# Designing a minibinder for the flagellar secretion chaperone FliS

The starting design is a 72-residue minibinder modelled against FliS from Betaproteobacteria, with its first and third helices lying across the target's helical surface. All structures and binding outcomes here come from computation, not experiment.

Target sequence: MFARASANAYAQVGVQTGAMSASPHKLIAMLYDGARAAIARAKFHLEGGNVIERGNAISKAIDIIDNGLRAVLDHEVGGEISANLESLYEYMVRRLMLANLRSDAALLAEVDTLLESLASAWAQIDDTAADRQPALQDN

Starting binder: SSRSEKAKQLLKALLEIVQEYLDADDSEDPEERRKRKKQLRKQLREIEENFSGFEDDPQFQKYVKIAKKLLA

This is the structural model for those sequences.
């Protein structure tokens, strides 16, 4: 549910500008993967009792979500969908802050699950929106 | 051909800057994190300044805008 509506907000931005250029699909995919990797490192540090490294990893995930994914939303193009996705990112940031405060691995897992859903939906849009180029097919 | 290959090289450099930020060491203290971010911003500016002939490429400009916001 969230993943489809959220992916539509990013796909809507890419589609609405696609007549002028390709969307920055690769960079958004890297941001999703980067945030999930930071959360995975936070879980590792939590389990190892490495409080400073856990906090650093959580802060990195928050920065990627807040200053990367949320900050590049285009509300003029995406409208209500972009606003909903921004609210979801703000929720994720609050959950990550709480996870760090409480050393709560379940809150880390919650955010990772949301990011996985968004990343999966984003990848599906690239598959359906990609032009079939002969060079790519020939190899 | 030559322009297409140059564009791929510049985009690759841009994505490598972002990847380096994403892969930062969790054991790094706050001052080292600020220095790394500042160095990555400098590299991004150098890419922009050396990106003659691509300033009006909409795809590249979107990538640069995203990287700038992330590294701000």
């Amino acid at each position: 549910m969230f993943a489809r509506a959220s992916a539509n907000a990013y796909a809507q931005v890419g589609v609405q500008t696609g007549a002028m250029s390709a969307s920055p699909h690769k960079l958004i995919a890297m941001l999703y993967d980067g945030a999930r990797a930071a959360i995975a490192r936070a879980k590792f540090h939590l389990e190892g009792g490495n409080v400073i490294e856990r906090g650093n990893a959580i802060s990195k995930a928050i920065d990627i979500i807040d200053n990367g994914l949320r900050a590049v939303l285009d509300h003029e193009v995406g409208g209500e969908i972009s606003a909903n996705l921004e609210s979801l990112y703000e929720y994720m940031v609050r959950r990550l802050m709480l996870a760090n405060l409480r050393s709560d691995a379940a809150l880390l897992a919650e955010v990772d699950t949301l990011l996985e859903s968004l990343a999966s939906a984003w990848a599906q849009i690239d598959d359906t929106a990609a032009d079939r180029q002969p060079a790519l097919q020939d190899n | 051909s030559s322009r297409s290959e140059k564009a791929k090289q510049l985009l690759k450099a841009l994505l490598e800057i972002v990847q380096e930020y994403l892969d930062a060491d969790d054991s790094e203290d706050p001052e080292e994190r600020r220095k790394r971010k500042k160095q990555l911003r400098k590299q991004l500016r150098e890419i922009e300044e050396n990106f003659s002939g691509f300033e009006d490429d909409p795809q590249f400009q979107k990538y640069v805008k995203i990287a700038k916001k992330l590294l701000a």

In helix 1, binder L15, V18, Q19 and L22 gather around target M30, while binder Y21 hydrogen-bonds to target K60 and D63. Binder loop residue D26 meets target R41 and H45. From helix 3, binder K62, Y63 and I66 cover target P24, L27 and V72. Mutations always refer to the binder, and each variant is built from and compared with the running best.

## Variant 1

Q: Loop residue E28 grazes target N56, and Q59 in helix 3 grazes target A22 and S23. What does E28A/Q59K do?

A: It is superior by the score and becomes the running best. The binder shifts, its L70 gaining target G68, while both new side chains remain peripheral. The added positive charge might help, but neither mutation can be credited alone.

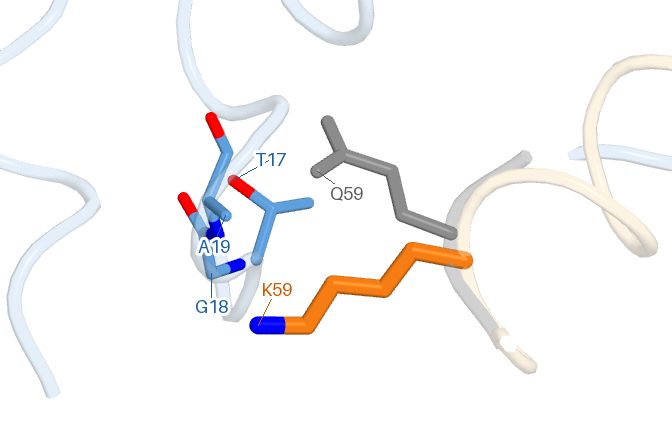
Q59K near target T17, G18 and A19, with the old binder overlaid on the new pose, the old side chain gray, the new one orange and target residues blue. Dashes in these pictures mark polar contacts in a single prediction; the text follows the consensus of the predictions, so the two can differ.

## Variant 2

Q: In helix 3, K59 brushes target M20, and K62 brushes target A71, V72 and D74. How does K59G/K62E fare?

A: The score is about level, so the running best stays. G59 skims target S21 and A22, and E62 rests on target P24. Neither lysine appears essential.

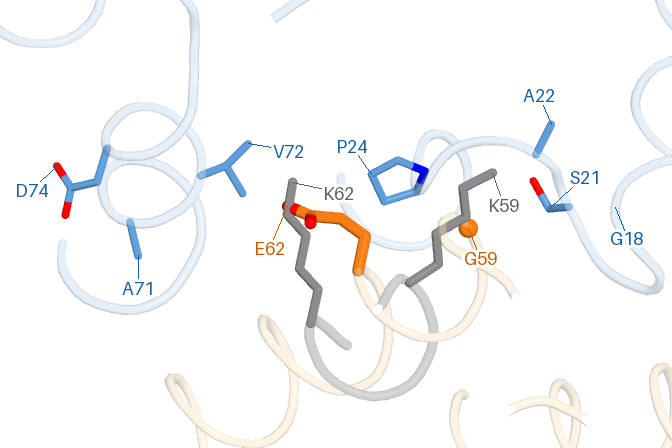
K59G/K62E with target S21, A22, P24, A71, V72 and D74.

## Variant 3

Q: L22 in helix 1 packs against target M30, G34 and I64, and K69 in helix 3 against target N67. What follows from L22D/K69D?

A: Affinity is expected to fall sharply, and the variant is dropped. No reliable pose emerges. Burying a carboxylate in a nonpolar patch is costly, making L22D the likelier cause, though K69D may contribute.

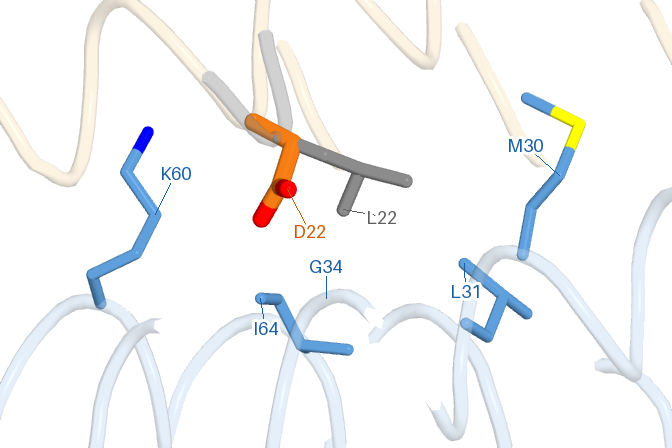
L22D overlaid on the earlier design's pose, with target M30, L31, G34 and I64.

## Variant 4

Q: L15 in helix 1 contacts target K26, L27 and M30, while I66 contacts target L27, A71 and V72. What about L15M/I66T?

A: This variant is far inferior by the score and is discarded. M15 keeps target L27 and M30, but T66 loses L27, and in the shifted pose binder D26 leaves target H45. Threonine may be too polar for this surface, though the methionine could share the blame.

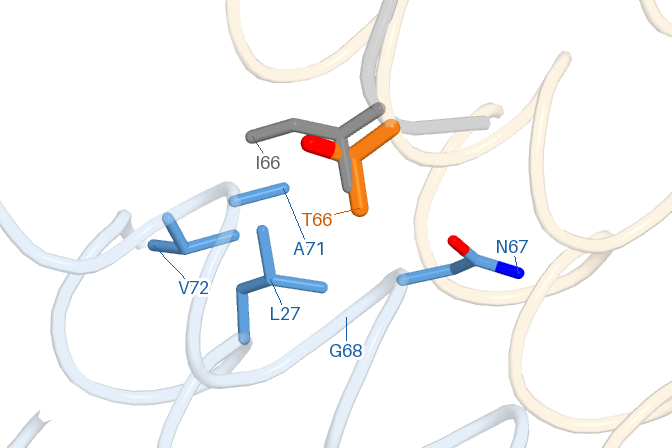
I66T with target L27, G68, A71 and V72.

## Variant 5

Q: A7 in helix 1 has no steady target contact, and Y63 in helix 3 lies on target P24 and L27. What does A7T/Y63F do?

A: It is expected to reduce affinity greatly and is not kept. The model cannot place the binder confidently, so contacts offer no explanation. Threonine suits helices less well than alanine, which might matter.

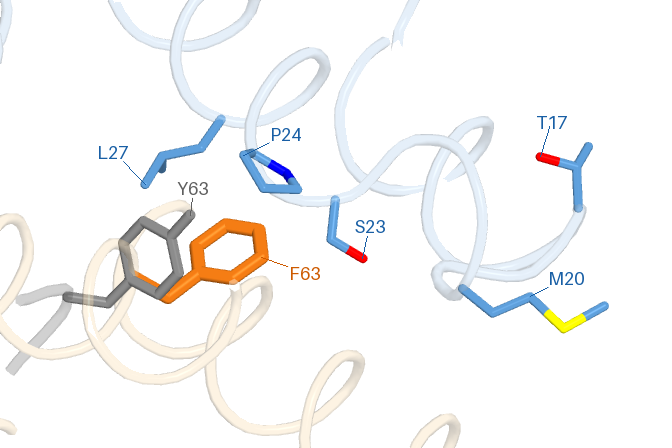
Y63F with target S23, P24 and L27.

## Variant 6

Q: Loop residue D29 makes no lasting target contact. With Y63 still on target P24 and L27, how does D29S/Y63F compare?

A: By the score it is inferior, and the running best stands. S29 stays free, and F63 touches target S23 and L27. The binder moves, gaining some helix 3 contacts but losing its V18 packing on target M30 and its D26 hydrogen bond to target H45. Those losses may outweigh the gains.

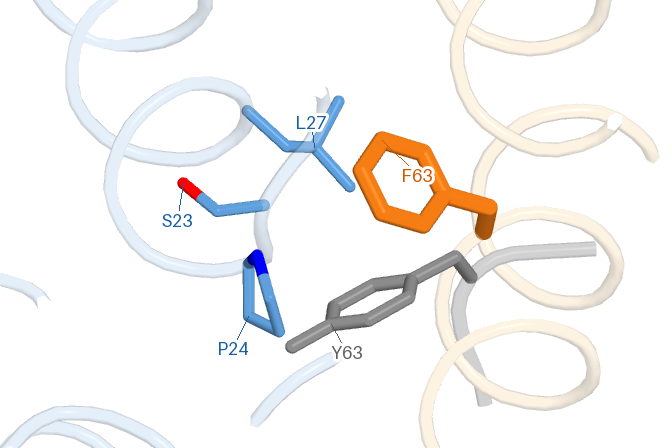
Y63F with target S23, P24 and L27, the old binder overlaid on the new pose.

## Variant 7

Q: D26 forms a salt bridge with target R41 and hydrogen bonds with target H45 and N56, while K59 grazes target M20. What does D26E/K59T do?

A: Reduced affinity is expected, so it is set aside. E26 bridges target R41 and K60 but loses H45, and T59 stays marginal. Binder I66 also slips off target L27. Glutamate's extra length plausibly displaces the binder despite preserving the charge.

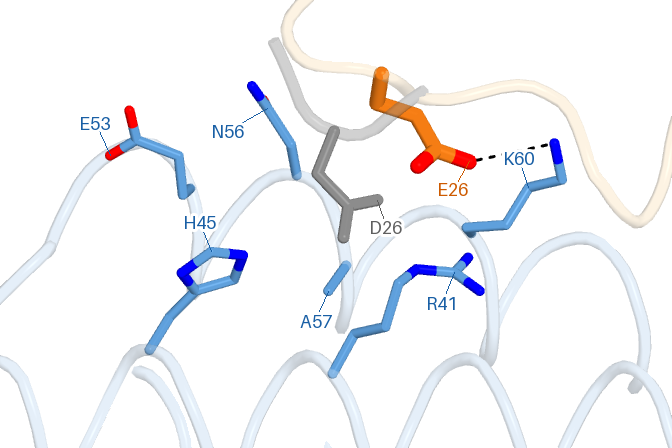
D26E with target R41, H45, N56 and K60.

## Variant 8

Q: Y21 in helix 1 leans on target K60, and D26 engages target R41 and H45. What about Y21R/D26E?

A: The score rates it far inferior, and it is dropped. The pose shifts, and E26 again misses target H45. R21 forms a salt bridge with target D63 but sits near the positive target K60, so repulsion may compound the loss.

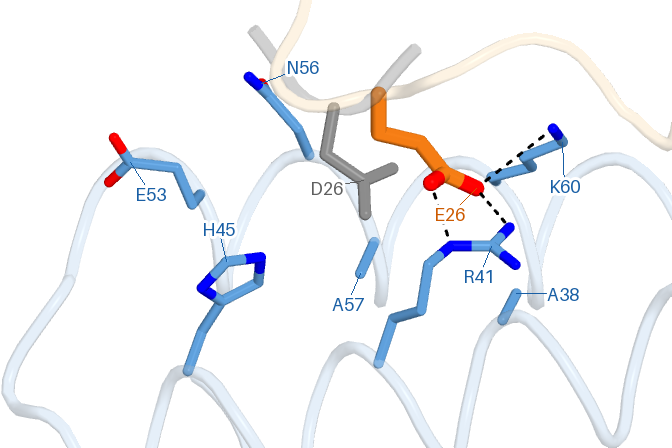
D26E with target R41, H45, N56, A57 and K60.

## Variant 9

Q: Q19 in helix 1 rests on target M30, and loop residue A24 on target K60. How does Q19H/A24L fare?

A: A large reduction in affinity is expected, leaving the running best unchanged. No dependable pose is found. Either new side chain might fit poorly, but the cause is unresolved.

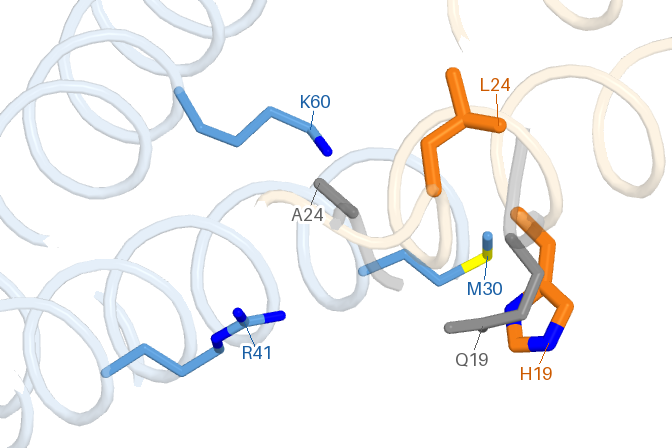
Q19H/A24L with target M30, R41 and K60.

## Variant 10

Q: Neither K8 in helix 1 nor loop residue D29 touches the target steadily. What does K8N/D29S do?

A: It is expected to enhance affinity and becomes the running best. Neither new residue makes a steady contact, so the interface does not explain the gain.

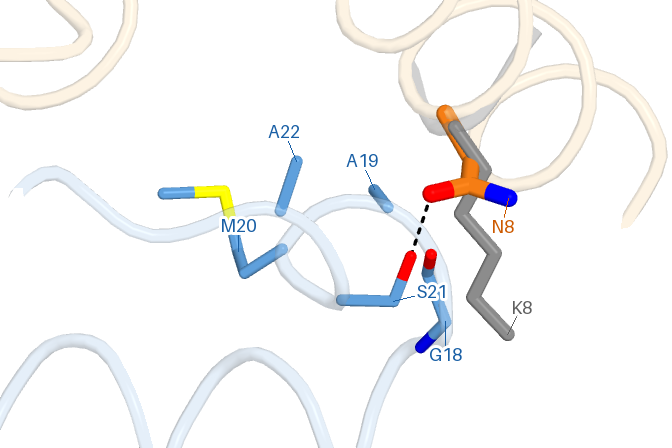
K8N near target M20, S21 and A22, the old binder overlaid on the new pose.

## Variant 11

Q: V18 in helix 1 packs against target L27 and M30, and I66 against target L27 and V72. What follows from V18I/I66V?

A: Expected affinity hardly changes, and the running best stays. I18 keeps target L27, while V66 touches target L27 and L31. Both remain branched and nonpolar, which probably explains the tolerance.

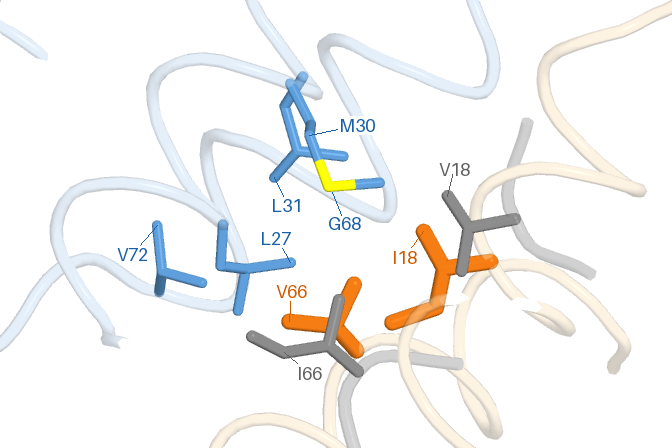
V18I/I66V with target L27, M30, L31 and V72.

## Variant 12

Q: K62 now lacks steady contacts, while Y63 covers target A22, S23, P24 and L27 and hydrogen-bonds to the S23 backbone. How does K62L/Y63F compare?

A: It is superior by the score, and both mutations are carried forward. L62 reaches target P24, L27, V72 and H75, and binder K65 gains target H75. F63 keeps most of the packing without the hydrogen bond. Since earlier Y63F variants lost ground, leucine filling a nonpolar patch is the likelier benefit, though it is not tested alone.

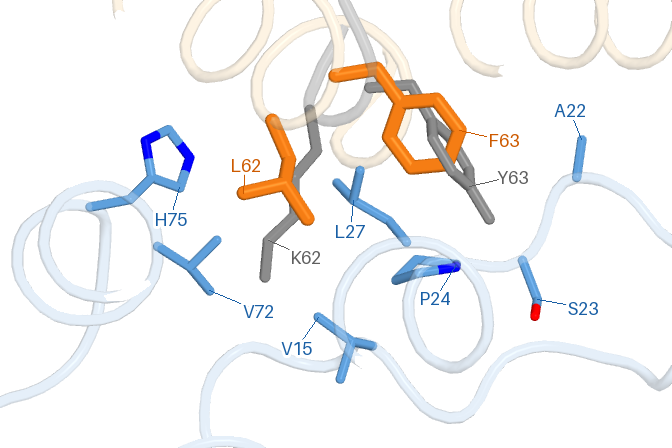
K62L/Y63F with target S23, P24, L27, V72 and H75.

## Variant 13

Q: N8 skims target M20 and A22, and F63 lies on target S23, P24 and L27. What about N8M/F63L?

A: The variant is far inferior by the score and is not kept. M8 has no steady contact, and L63 loses target P24. As the pose shifts, binder L62 leaves target L27 and H75. The aromatic ring may brace this region, although N8M could also matter.

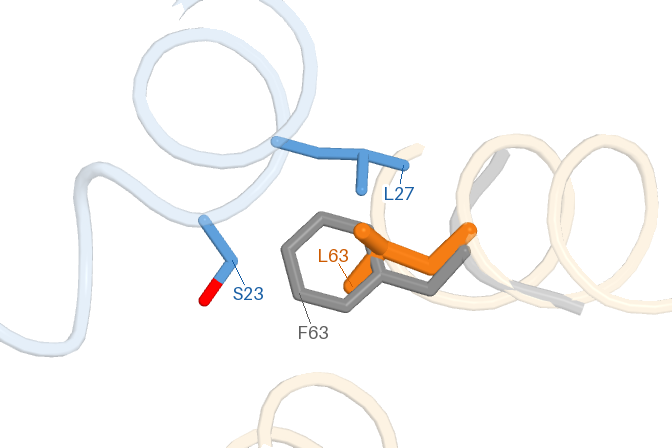
F63L with target S23 and L27, the old binder overlaid on the new pose.

## Variant 14

Q: V18 contacts target L27 and M30, and L22 contacts target M30 and I64. What does V18I/L22F do?

A: The score is comparable, so the running best stands. F22 adds target L31 and G34, while I18 only grazes its partners. Position 22 seems to have room for a larger nonpolar group, with no net gain in this pairing.

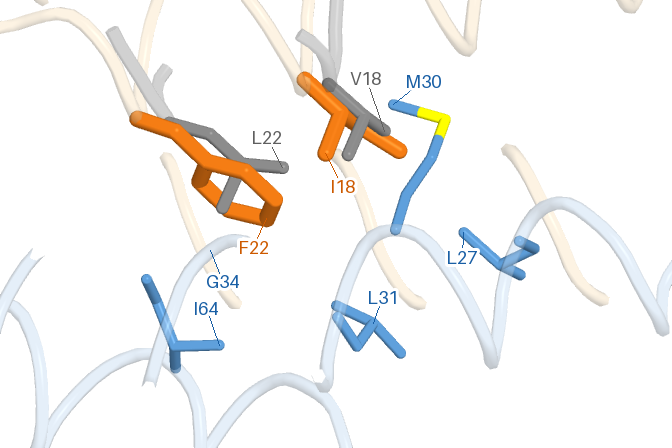
V18I/L22F with target L27, M30, L31, G34 and I64.

## Variant 15

Q: Loop residue S52 has no steady target contact, and I66 packs against target L27, A71 and V72. How does S52P/I66V fare?

A: Affinity is expected to stay similar, and the variant is not adopted. P52 remains uninvolved, and V66 retains target L27, perhaps the contact that matters most here.

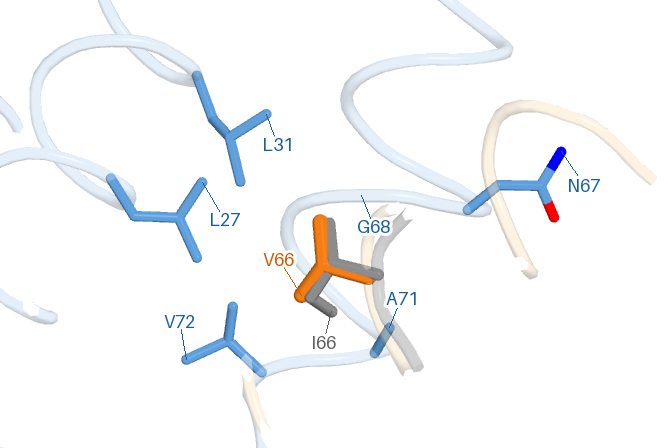
I66V with target L27, L31, A71 and V72.

## Variant 16

Q: D26 pairs with target R41 and H45, and K65 in helix 3 rests on target H75. What follows from D26R/K65E?

A: This is expected to reduce affinity and is discarded. E65 keeps target H75, but R26 has no steady contact, plausibly because target R41 repels it. A new salt bridge from binder D25 to target K60 apparently cannot compensate.

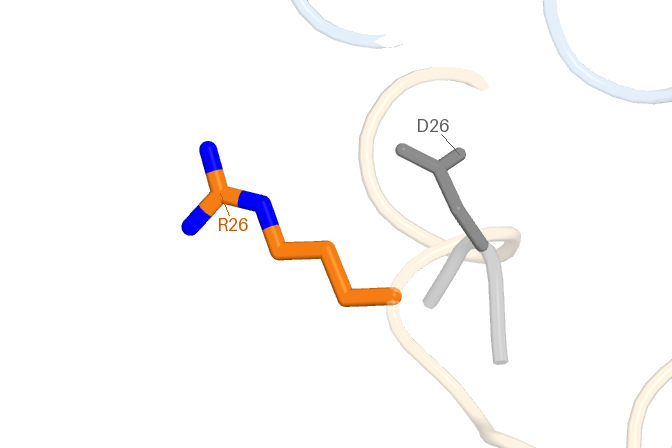
D26R with the old binder overlaid on the new pose and no target residue close enough to draw.

## Variant 17

Q: Loop residue A28 brushes target N56, and K69 packs against target N67 and A71. What about A28Y/K69T?

A: It proves inferior by the score, so the running best stays. Both positions keep the same partners, leaving the decline unexplained by contacts.

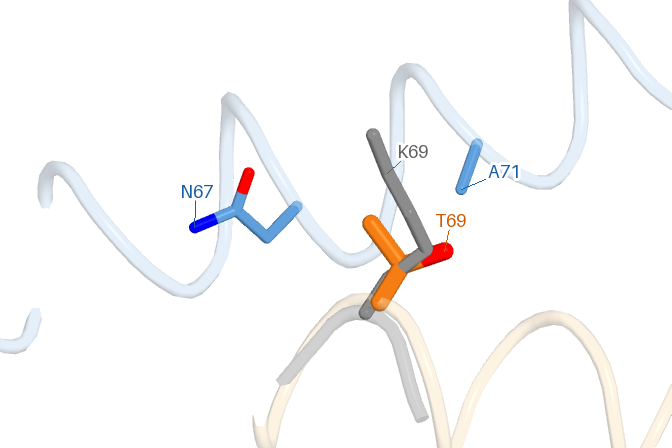
K69T with target N67 and A71.

## Variant 18

Q: K12 in helix 1 grazes target S21 and A22, and A24 rests on target K60. What does K12N/A24I do?

A: Little change in affinity is expected, and it is not adopted. N12 and I24 touch the same partners only lightly. Helix 1 loses some packing while binder I66 gains target G68, changes that may offset each other.

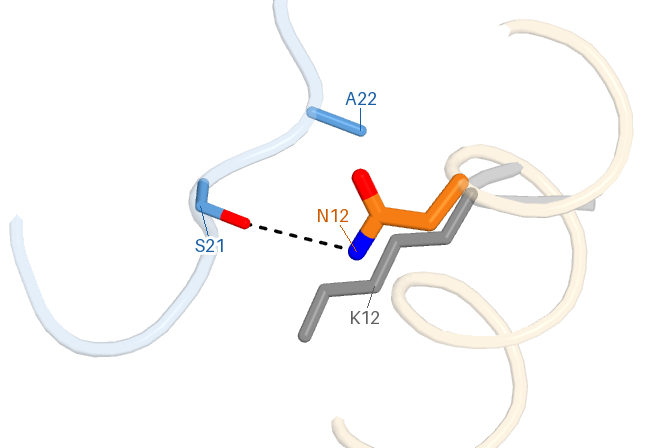
K12N with target S21 and A22.

## The final design

The overall best is variant 12, carrying K8N/E28A/D29S/Q59K/K62L/Y63F. It is far superior to the start by the score, and its interface is predicted with confidence.

Final binder: SSRSEKANQLLKALLEIVQEYLDADDSASPEERRKRKKQLRKQLREIEENFSGFEDDPKFQLFVKIAKKLLA

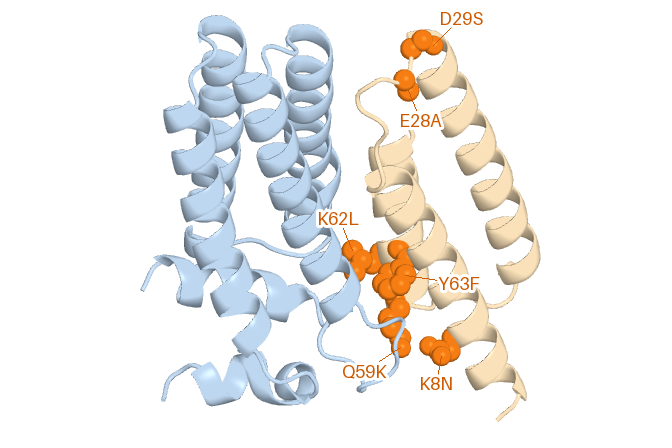
The whole final complex, with the target pale blue, the binder pale orange and side chains that differ from the start as orange spheres.

## What FliS wants from a binder

The predictions favor nonpolar coverage of target P24, L27, M30, I64 and V72. On the binder, that means leucine at 15 and 62, valine or isoleucine at 18 and 66, leucine or phenylalanine at 22, and an aromatic ring at 63. They also favor aspartate at binder position 26, facing target R41 and H45, and retaining binder Y21 beside target K60 and D63.

Avoid charge at binder position 22, a polar group at 66, leucine at 63, arginine at 21, and a longer or positive side chain at 26. Because every variant combines mutations, these individual preferences remain inferences.